# Reviewing a minibinder against a DUF3127 protein

A tryptophan stood out in the binding site, set on a strand just beyond a polar loop. It belonged to the target, a DUF3127 domain-containing protein from Bacteroidota, whose sequence here may be one domain of the whole. The binder was an 84-residue minibinder.

Target sequence: MEVTGKIAHILPTVEGQGKNGPWKKQQVVVEYGDKYPKMACFTLWGDLILEDEGLAGETVEVSFDLESRENNGRWFTDAKAWKFKVL

Starting binder: GEEEEELLGRRLDEVTNSLAFARVGGQIYAVNIQLNPDAEDDRPFVLVIYRRIGPSRWEQVAQADLTEEEAEAVAEAVNELLAQ

Structure prediction before any mutation:
């Protein structure tokens, strides 16, 4: 799935430890749409993380998957980016 | 501002990975709880709290690994507070 929009917020990198070693993630909020813009929060993992927080306001094309994970009968959905292209 | 008002009142939701926003004493905070795929123990949920420090700048102010029960309790408490 793809969305094109303007980077509204770039959250700081979050780090932790997991069974497969250290991980890092970042949440990036993109404003998209015309007269009635919407906000979408994407998760960027590892090498996709935006190192330049000055990119806020830039137009981007985000390629992403909706990934849901089940835990004890509840479903948790993530908009996981796999490509983040500043235009 | 109008951007700040658009952020306020957003709840944690399950359609996409979302940020819940709250204002406390003139500060804007964002809250996320996300299931960690690589969890080593019974605390697979990661809570992160961010504080807005400028128009485009945020800082992380809290991080905790939670059990499912703890994550449910935190999410419910946040949603109840936002409903007031």
């Amino acid at each position: 799935m793809e969305v094109t929009g303007k980077i509204a917020h770039i959250l700081p990198t979050v780090e932790g430890q997991g069974k497969n070693g250290p991980w890092k993630k970042q949440q990036v909020v993109v404003e998209y749409g015309d007269k009635y813009p919407k906000m979408a929060c994407f998760t960027l993992w590892g090498d996709l993380i935006l190192e330049d927080e000055g990119l806020a306001g830039e137009t981007v094309e985000v390629s992403f998957d909706l990934e849901s994970r089940e835990n004890n009968g509840r479903w948790f959905t993530d908009a996981k980016a796999w490509k983040f292209k500043v235009l | 501002g109008e951007e700040e008002e658009e952020l306020l009142g957003r709840r944690l939701d399950e359609v996409t990975n979302s940020l819940a926003f709250a204002r406390v004493g003139g500060q804007i905070y964002a809250v996320n709880i996300q299931l960690n795929p690589d969890a080593e123990d019974d605390r697979p949920f990661v809570l992160v709290i961010y504080r807005r420090i400028g128009p485009s700048r945020w800082e992380q102010v809290a991080q905790a690994d939670l059990t499912e029960e703890e994550a449910e309790a935190v999410a419910e408490a946040v949603n109840e507070l936002l409903a007031q």

All structures and binding effects described here were predicted by computer, and none was measured in a laboratory. Each candidate was made by editing the running best, initially the starting binder.

## N36D

Binder N36 sat in a loop against target W23. Changing it to aspartate left predicted affinity about the same, and the edit was not kept. D36 left W23 and only grazed target R69, suggesting that the original contact contributed little.

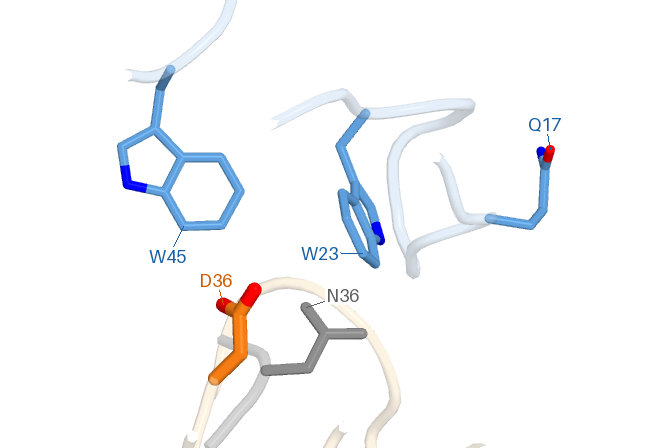
N36D is shown with the old side chain in gray, the new one in orange, and target Q17, W23 and W45 in blue. The close-ups each come from a single predicted structure, whose polar contacts are dashed; the text goes by what most predictions agree on, which may be fewer bonds.

## Y50L+E68T

Binder Y50, on strand 3, covered target L11, P12 and V14, while E68, on helix 2, hydrogen-bonded to target N71 and N72. The pair was predicted to weaken binding and was dropped. L50 no longer reached V14, T68 lost both hydrogen bonds, and the binder shifted. Either shorter side chain could have been responsible.

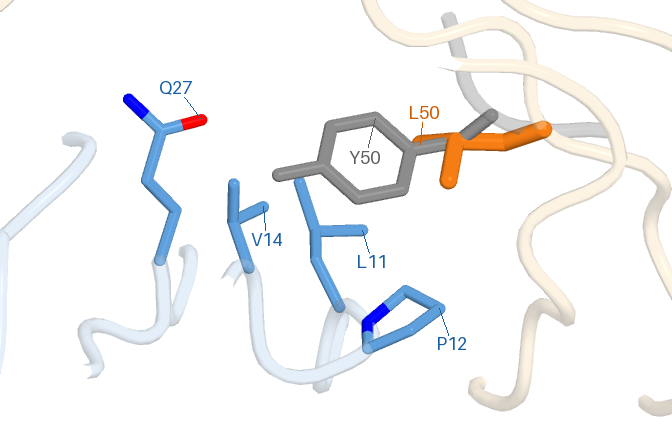
Y50L is shown with target L11, P12, V14 and Q27.

## E14I

Binder loop residue E14 had no consistent contact with the target. With isoleucine there, predicted affinity increased, and this candidate became the running best. I14 lay against target F76, and neighboring binder V15 gained a backbone hydrogen bond to target T77. A nonpolar side chain probably suited the aromatic ring and helped seat the loop along the target strand.

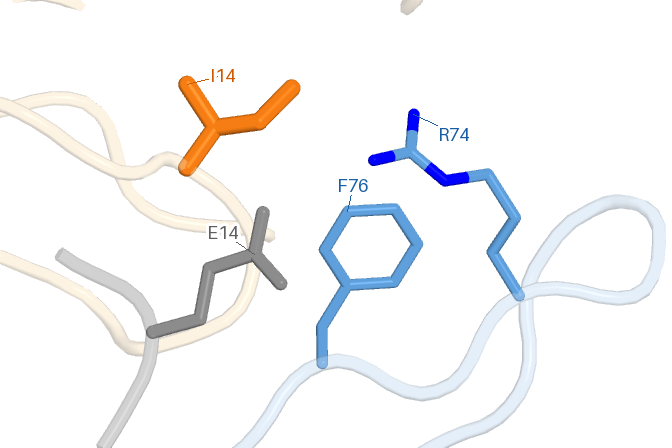
E14I is shown with target R74 and F76, the old binder overlaid on the new pose.

## L35F

On strand 2, binder L35 touched target N71 and F76. Phenylalanine ranked worse, so leucine stayed. F35 had the same partners, but binder L19 lost target C41 and binder N32 lost target Q27. In this setting, the larger ring may have disturbed the fit elsewhere.

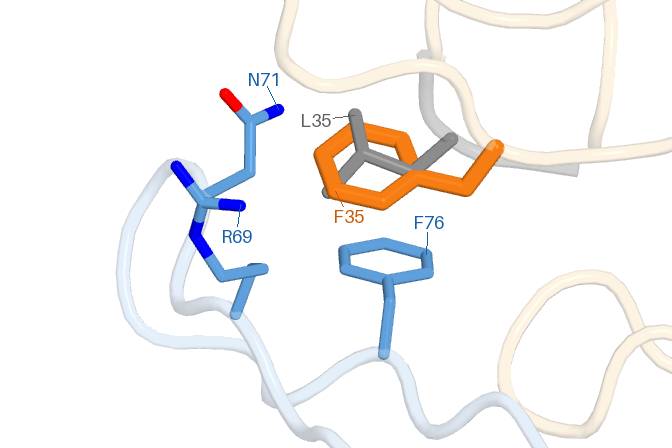
L35F appears beside target R69, N71 and F76.

## L35S+Q60R+E68R+E72F

Binder L35 contacted target N71 and F76, and Q60, on strand 4, skimmed target P12 to V14. On helix 2, E68 and E72 both formed salt bridges with target R74. These edits were expected to hurt badly and were discarded. The binder could not be placed reliably, so there were no new contacts to interpret. Removing both acids near R74 was one plausible cause.

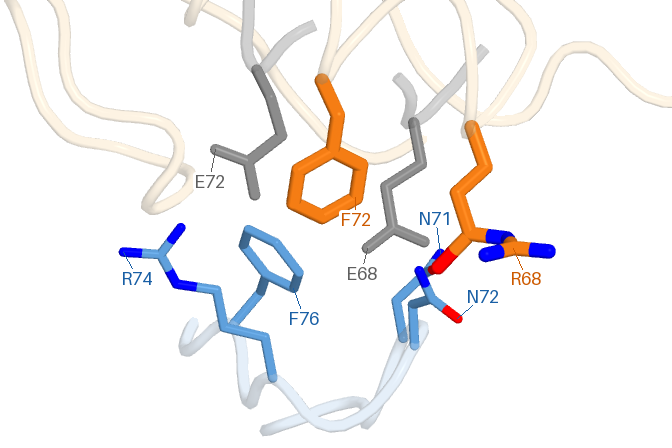
E68R and E72F are shown with target N71, N72, R74 and F76.

## V15E+Q34M

Binder loop residue V15 touched target F76 and paired with the T77 backbone, while Q34, on strand 2, hydrogen-bonded to target K25 and D78. The candidate was predicted to strengthen binding, and both edits were carried forward. E15 preserved the valine's contacts and added a salt bridge to target R74. M34 traded hydrogen bonds for packing among target W23, K25 and W45. Either charge pairing or a flexible nonpolar chain against the tryptophans could have explained the gain.

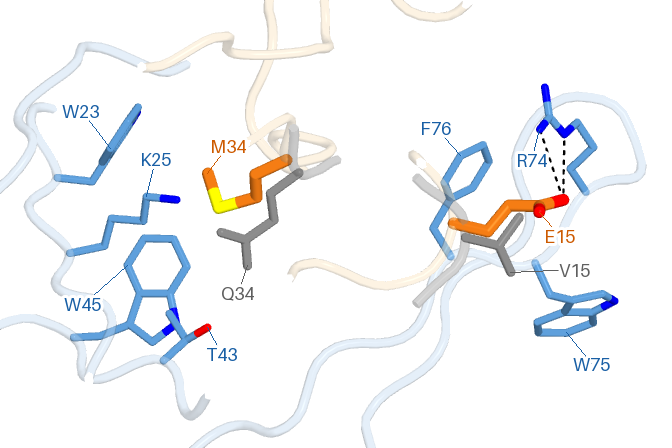
V15E and Q34M are shown with target residues including W23, K25, W45, R74 and F76.

## N17T+D38S+W58N+E59R

In the binder's loops, N17 hydrogen-bonded to target Q27, T43, T77 and D78, and D38 engaged target G18 to N20. On strand 4, W58 contacted target H9, L11 and P12, which E59 brushed at P12. Predicted affinity decreased sharply, and nothing was kept.

T17 lost the bonds to Q27 and T43, S38 retained only its backbone bond, and N58 touched only L11. R59 remained marginal. The thinner polar network and the missing aromatic ring were both likely costs, though they could not be separated.

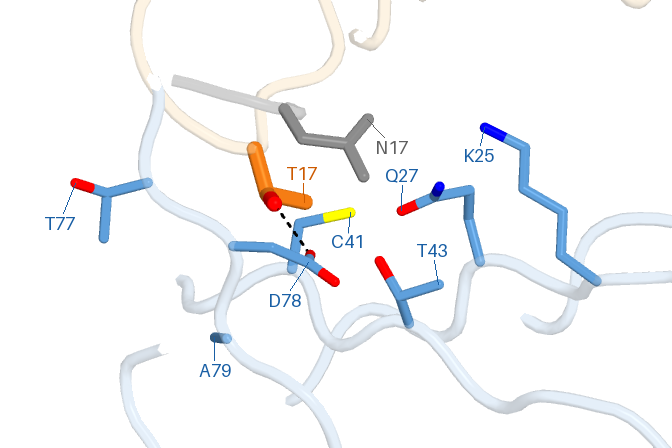
N17T appears among target residues including Q27, C41, T43, T77 and D78.

## E4F+P44N

Neither binder E4, on helix 1, nor loop residue P44 touched the target steadily. This candidate ranked better and became the running best. F4 rested on target H9, which binder F21 released, and binder N44 and E68 each gained a hydrogen bond to target N71. The benefit may have come from aromatic packing, the added polar bonds or both.

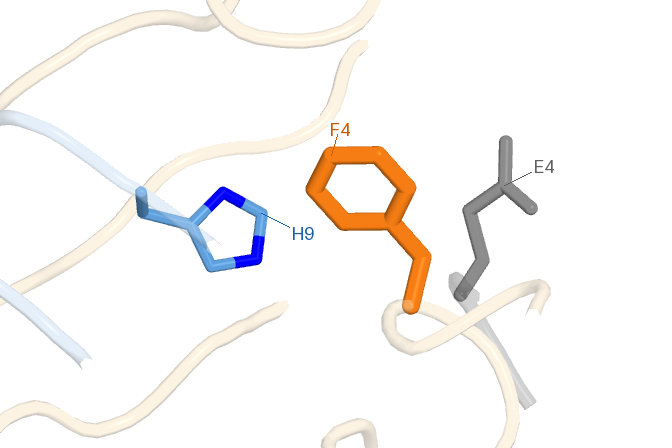
E4F is shown beside target H9.

## N32H+D38Y+N44D+W58H

Binder N32, on strand 2, hydrogen-bonded to target K25 and Q27, and N44 to target N71. D38 met target G18 to N20, and W58 covered target L11 and P12. Together the edits were predicted to be harmless, but were not adopted. Y38 reached target W23 and W45 and H58 added target H9, while H32 lost the K25 bond and D44 the N71 bond. Gains and losses may have cancelled.

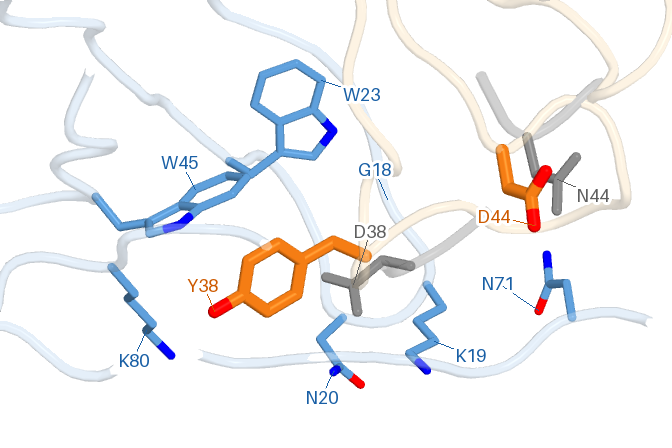
D38Y and N44D are shown with target residues including K19, W23, W45 and N71.

## A22L+L35F+I53T+Q60I

Binder A22 and I53, on strands 1 and 3, had no stable target partners. L35 lay against target N71 and F76, and Q60 only skirted target P12 to V14. Predicted affinity increased, and all four edits entered the running best.

L22 and T53 stayed off the interface, F35 added target R69, and I60 settled onto P12 and V14. Since L35F alone had ranked worse, the nonpolar packing of I60 was an attractive explanation, although the ring might have fitted better in this changed binder.

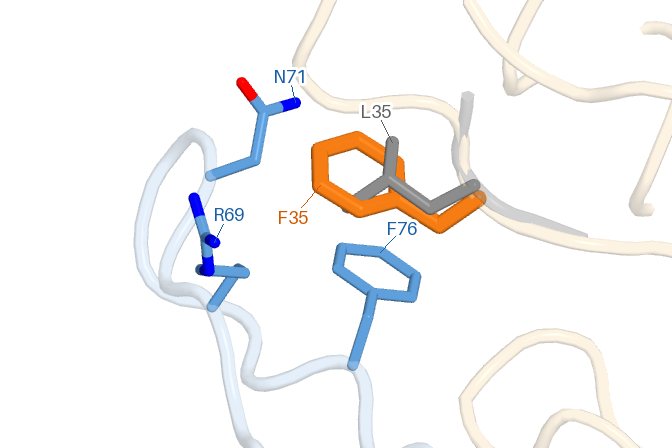
L35F is drawn with target R69, N71 and F76.

## E15T+F21K

Binder E15 formed a salt bridge with target R74 and contacted F76 and T77, while F21, on strand 1, leaned on target H9. The edits were predicted to be harmful and were set aside. T15 kept F76 and the backbone bond but lost R74, and K21 found no lasting partner. Losing either the charge pair or the ring contact could have mattered.

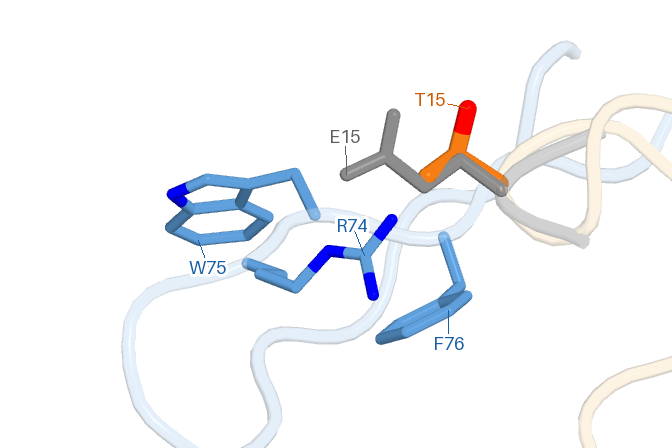
E15T is shown with target R74, W75 and F76.

## I14V+N36F

Binder I14 packed against target R74 and F76, whereas N36 lightly touched target Q17 and W23. The ranking hardly moved, and the running best stood. The smaller V14 drew back from its partners. F36 reached target G18, W23 and W45, but binder M34 lost W23, so the new packing may simply have replaced what was lost.

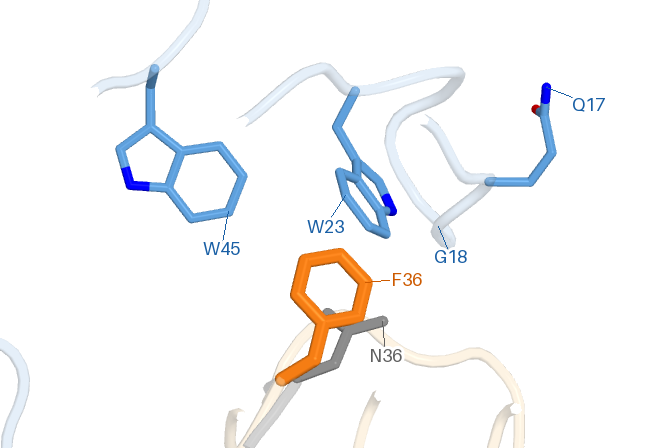
N36F appears with target Q17, G18, W23 and W45.

## E5K+T16I

Binder E5, on helix 1, lay against target K38, and loop residue T16 grazed target T77. This pair was predicted to weaken binding greatly and was rejected. K5 lost its contact and the binder moved, with I16 taking over target R74 and F76 from binder I14. Repulsion between the lysines or competition within the loop could have caused the rearrangement.

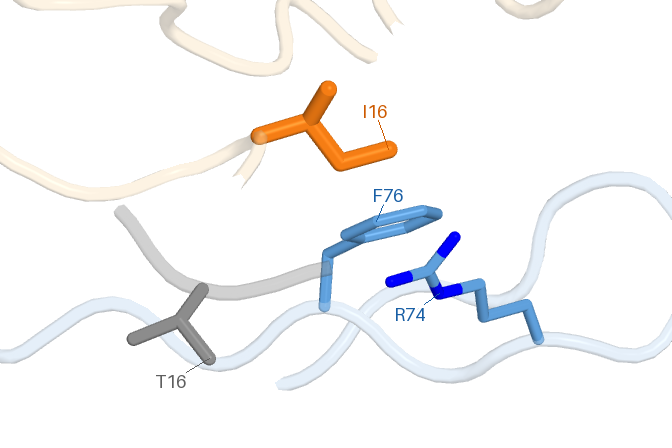
T16I is shown with target R74 and F76, the old binder overlaid on the new pose.

## F35K+D38L

Binder F35 contacted target R69, N71 and F76, and D38 made a backbone hydrogen bond to target K19. Predicted affinity was essentially unchanged, and neither edit was retained. K35 kept the same partners, perhaps through its long aliphatic stem. L38 kept the backbone bond and added target W23 and W45, but binder M34 again lost W23, possibly offsetting the gain.

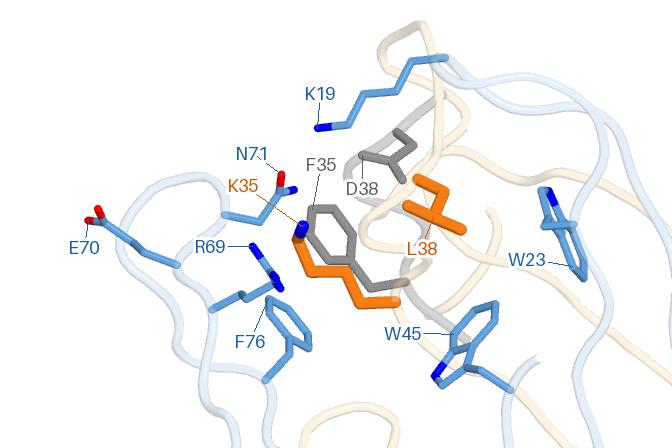
D38L and F35K are shown with target residues including W23, W45, R69, N71 and F76.

## F21V+E68R

Binder F21 rested on target H9, and E68 formed a salt bridge with target R74. The candidate ranked worse and was dropped. V21 no longer held H9, and R68 put a positive charge close to R74. Repulsion was a likely contributor, although the lost ring may also have counted.

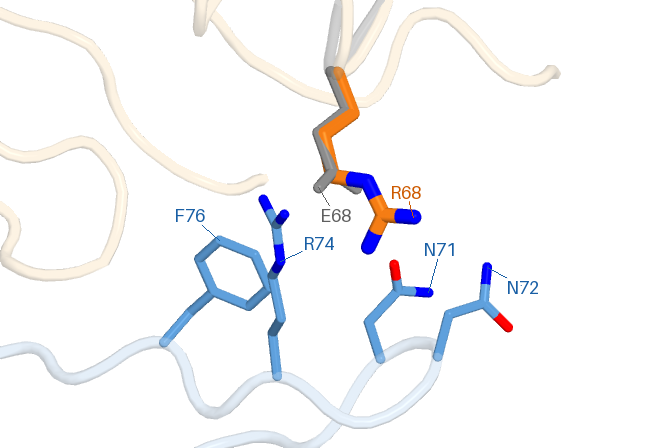
E68R is drawn with target N71, N72, R74 and F76.

## L8E+E15G+D38E+E40D

All four positions lay in binder loops. L8 covered target M39 and A40, E15 engaged target R74, F76 and T77, and D38 and E40 met target K19. A large decrease in predicted affinity followed, leaving the running best unchanged.

E8 and G15 made only glancing contacts, and the backbone bonds from binder positions 15 and 17 to T77 disappeared. E38 and D40 still held K19. The damage therefore probably came from placing a charge on a nonpolar patch, loosening the loop with glycine, or both.

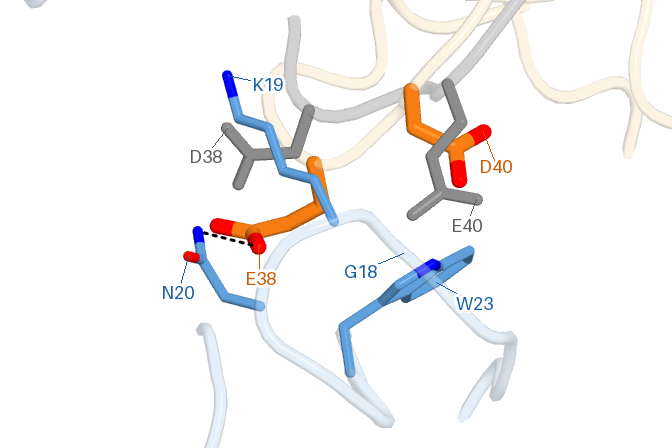
D38E and E40D appear with target G18, K19, N20 and W23.

## F35V+E72K

Binder F35 spanned target R69, N71 and F76, while E72 paired with target R74. The edits were expected to hurt severely and were not kept. V35 reached only F76, K72 brought a like charge near R74, and binder I14 lost its contact with that arginine. Charge reversal and reduced packing were both plausible causes.

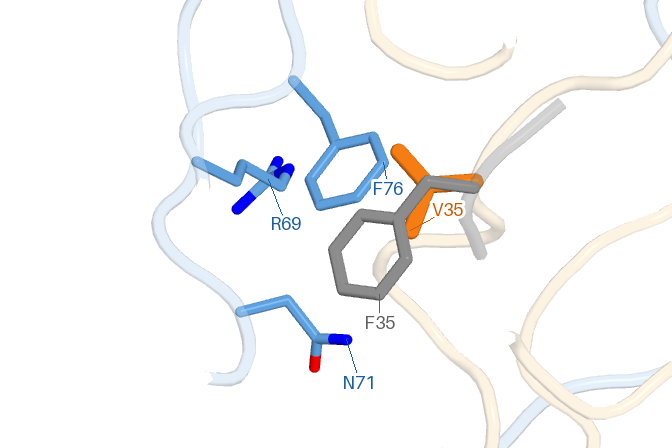
F35V is shown with target R69, N71 and F76.

## The resulting design

The overall best carried E4F+E14I+V15E+A22L+Q34M+L35F+P44N+I53T+Q60I. It ranked far better than the start, and its interface was predicted with confidence.

Final binder: GEEFEELLGRRLDIETNSLAFLRVGGQIYAVNIMFNPDAEDDRNFVLVIYRRTGPSRWEIVAQADLTEEEAEAVAEAVNELLAQ

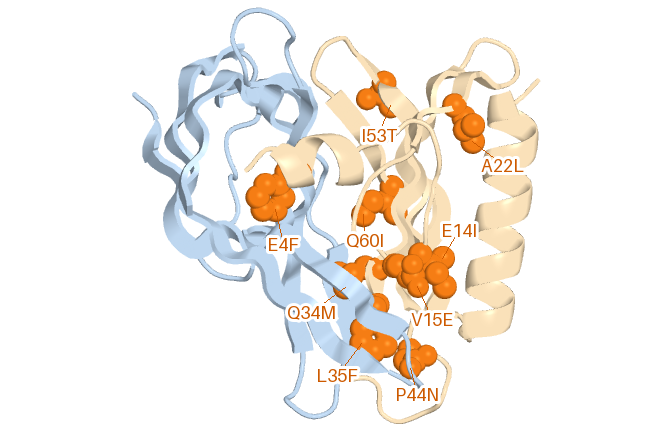
The whole final complex is shown with the target in pale blue, the binder in pale orange, and side chains that differ from the start as orange spheres.

## What this target wanted from a binder

The predictions favored acids around target R74 and nonpolar packing on target F76. Binder E15, E68 and E72 supplied the charge, and every candidate that removed one ranked worse, though always alongside other edits. I14, F35 and F45 covered F76, with E14I the only edit predicted to help in isolation. Binder position 35 depended on context and showed no clear need for a ring.

Elsewhere, the favored design placed nonpolar or aromatic binder residues on matching patches: L19, Y50, W58 and I60 across target L11, P12 and V14; L8 on target M39 and A40; and F21 on target H9. Binder F4 ended on target F64 and L66 after first touching H9, so its placement was less certain. Binder M34 covered target W23 and W45, and candidates with more bulk there from positions 36 or 38 brought no net predicted gain.

The predictions also favored keeping binder N17 hydrogen-bonded to target T43 and D78, with its loop backbone paired to T77. Changes to avoid, inferred from combined edits, were positive charges facing target R74 or K38, glycine at binder position 15, a competing nonpolar side chain at 16, an acid at 8, and loss of the rings at 21, 50 and 58.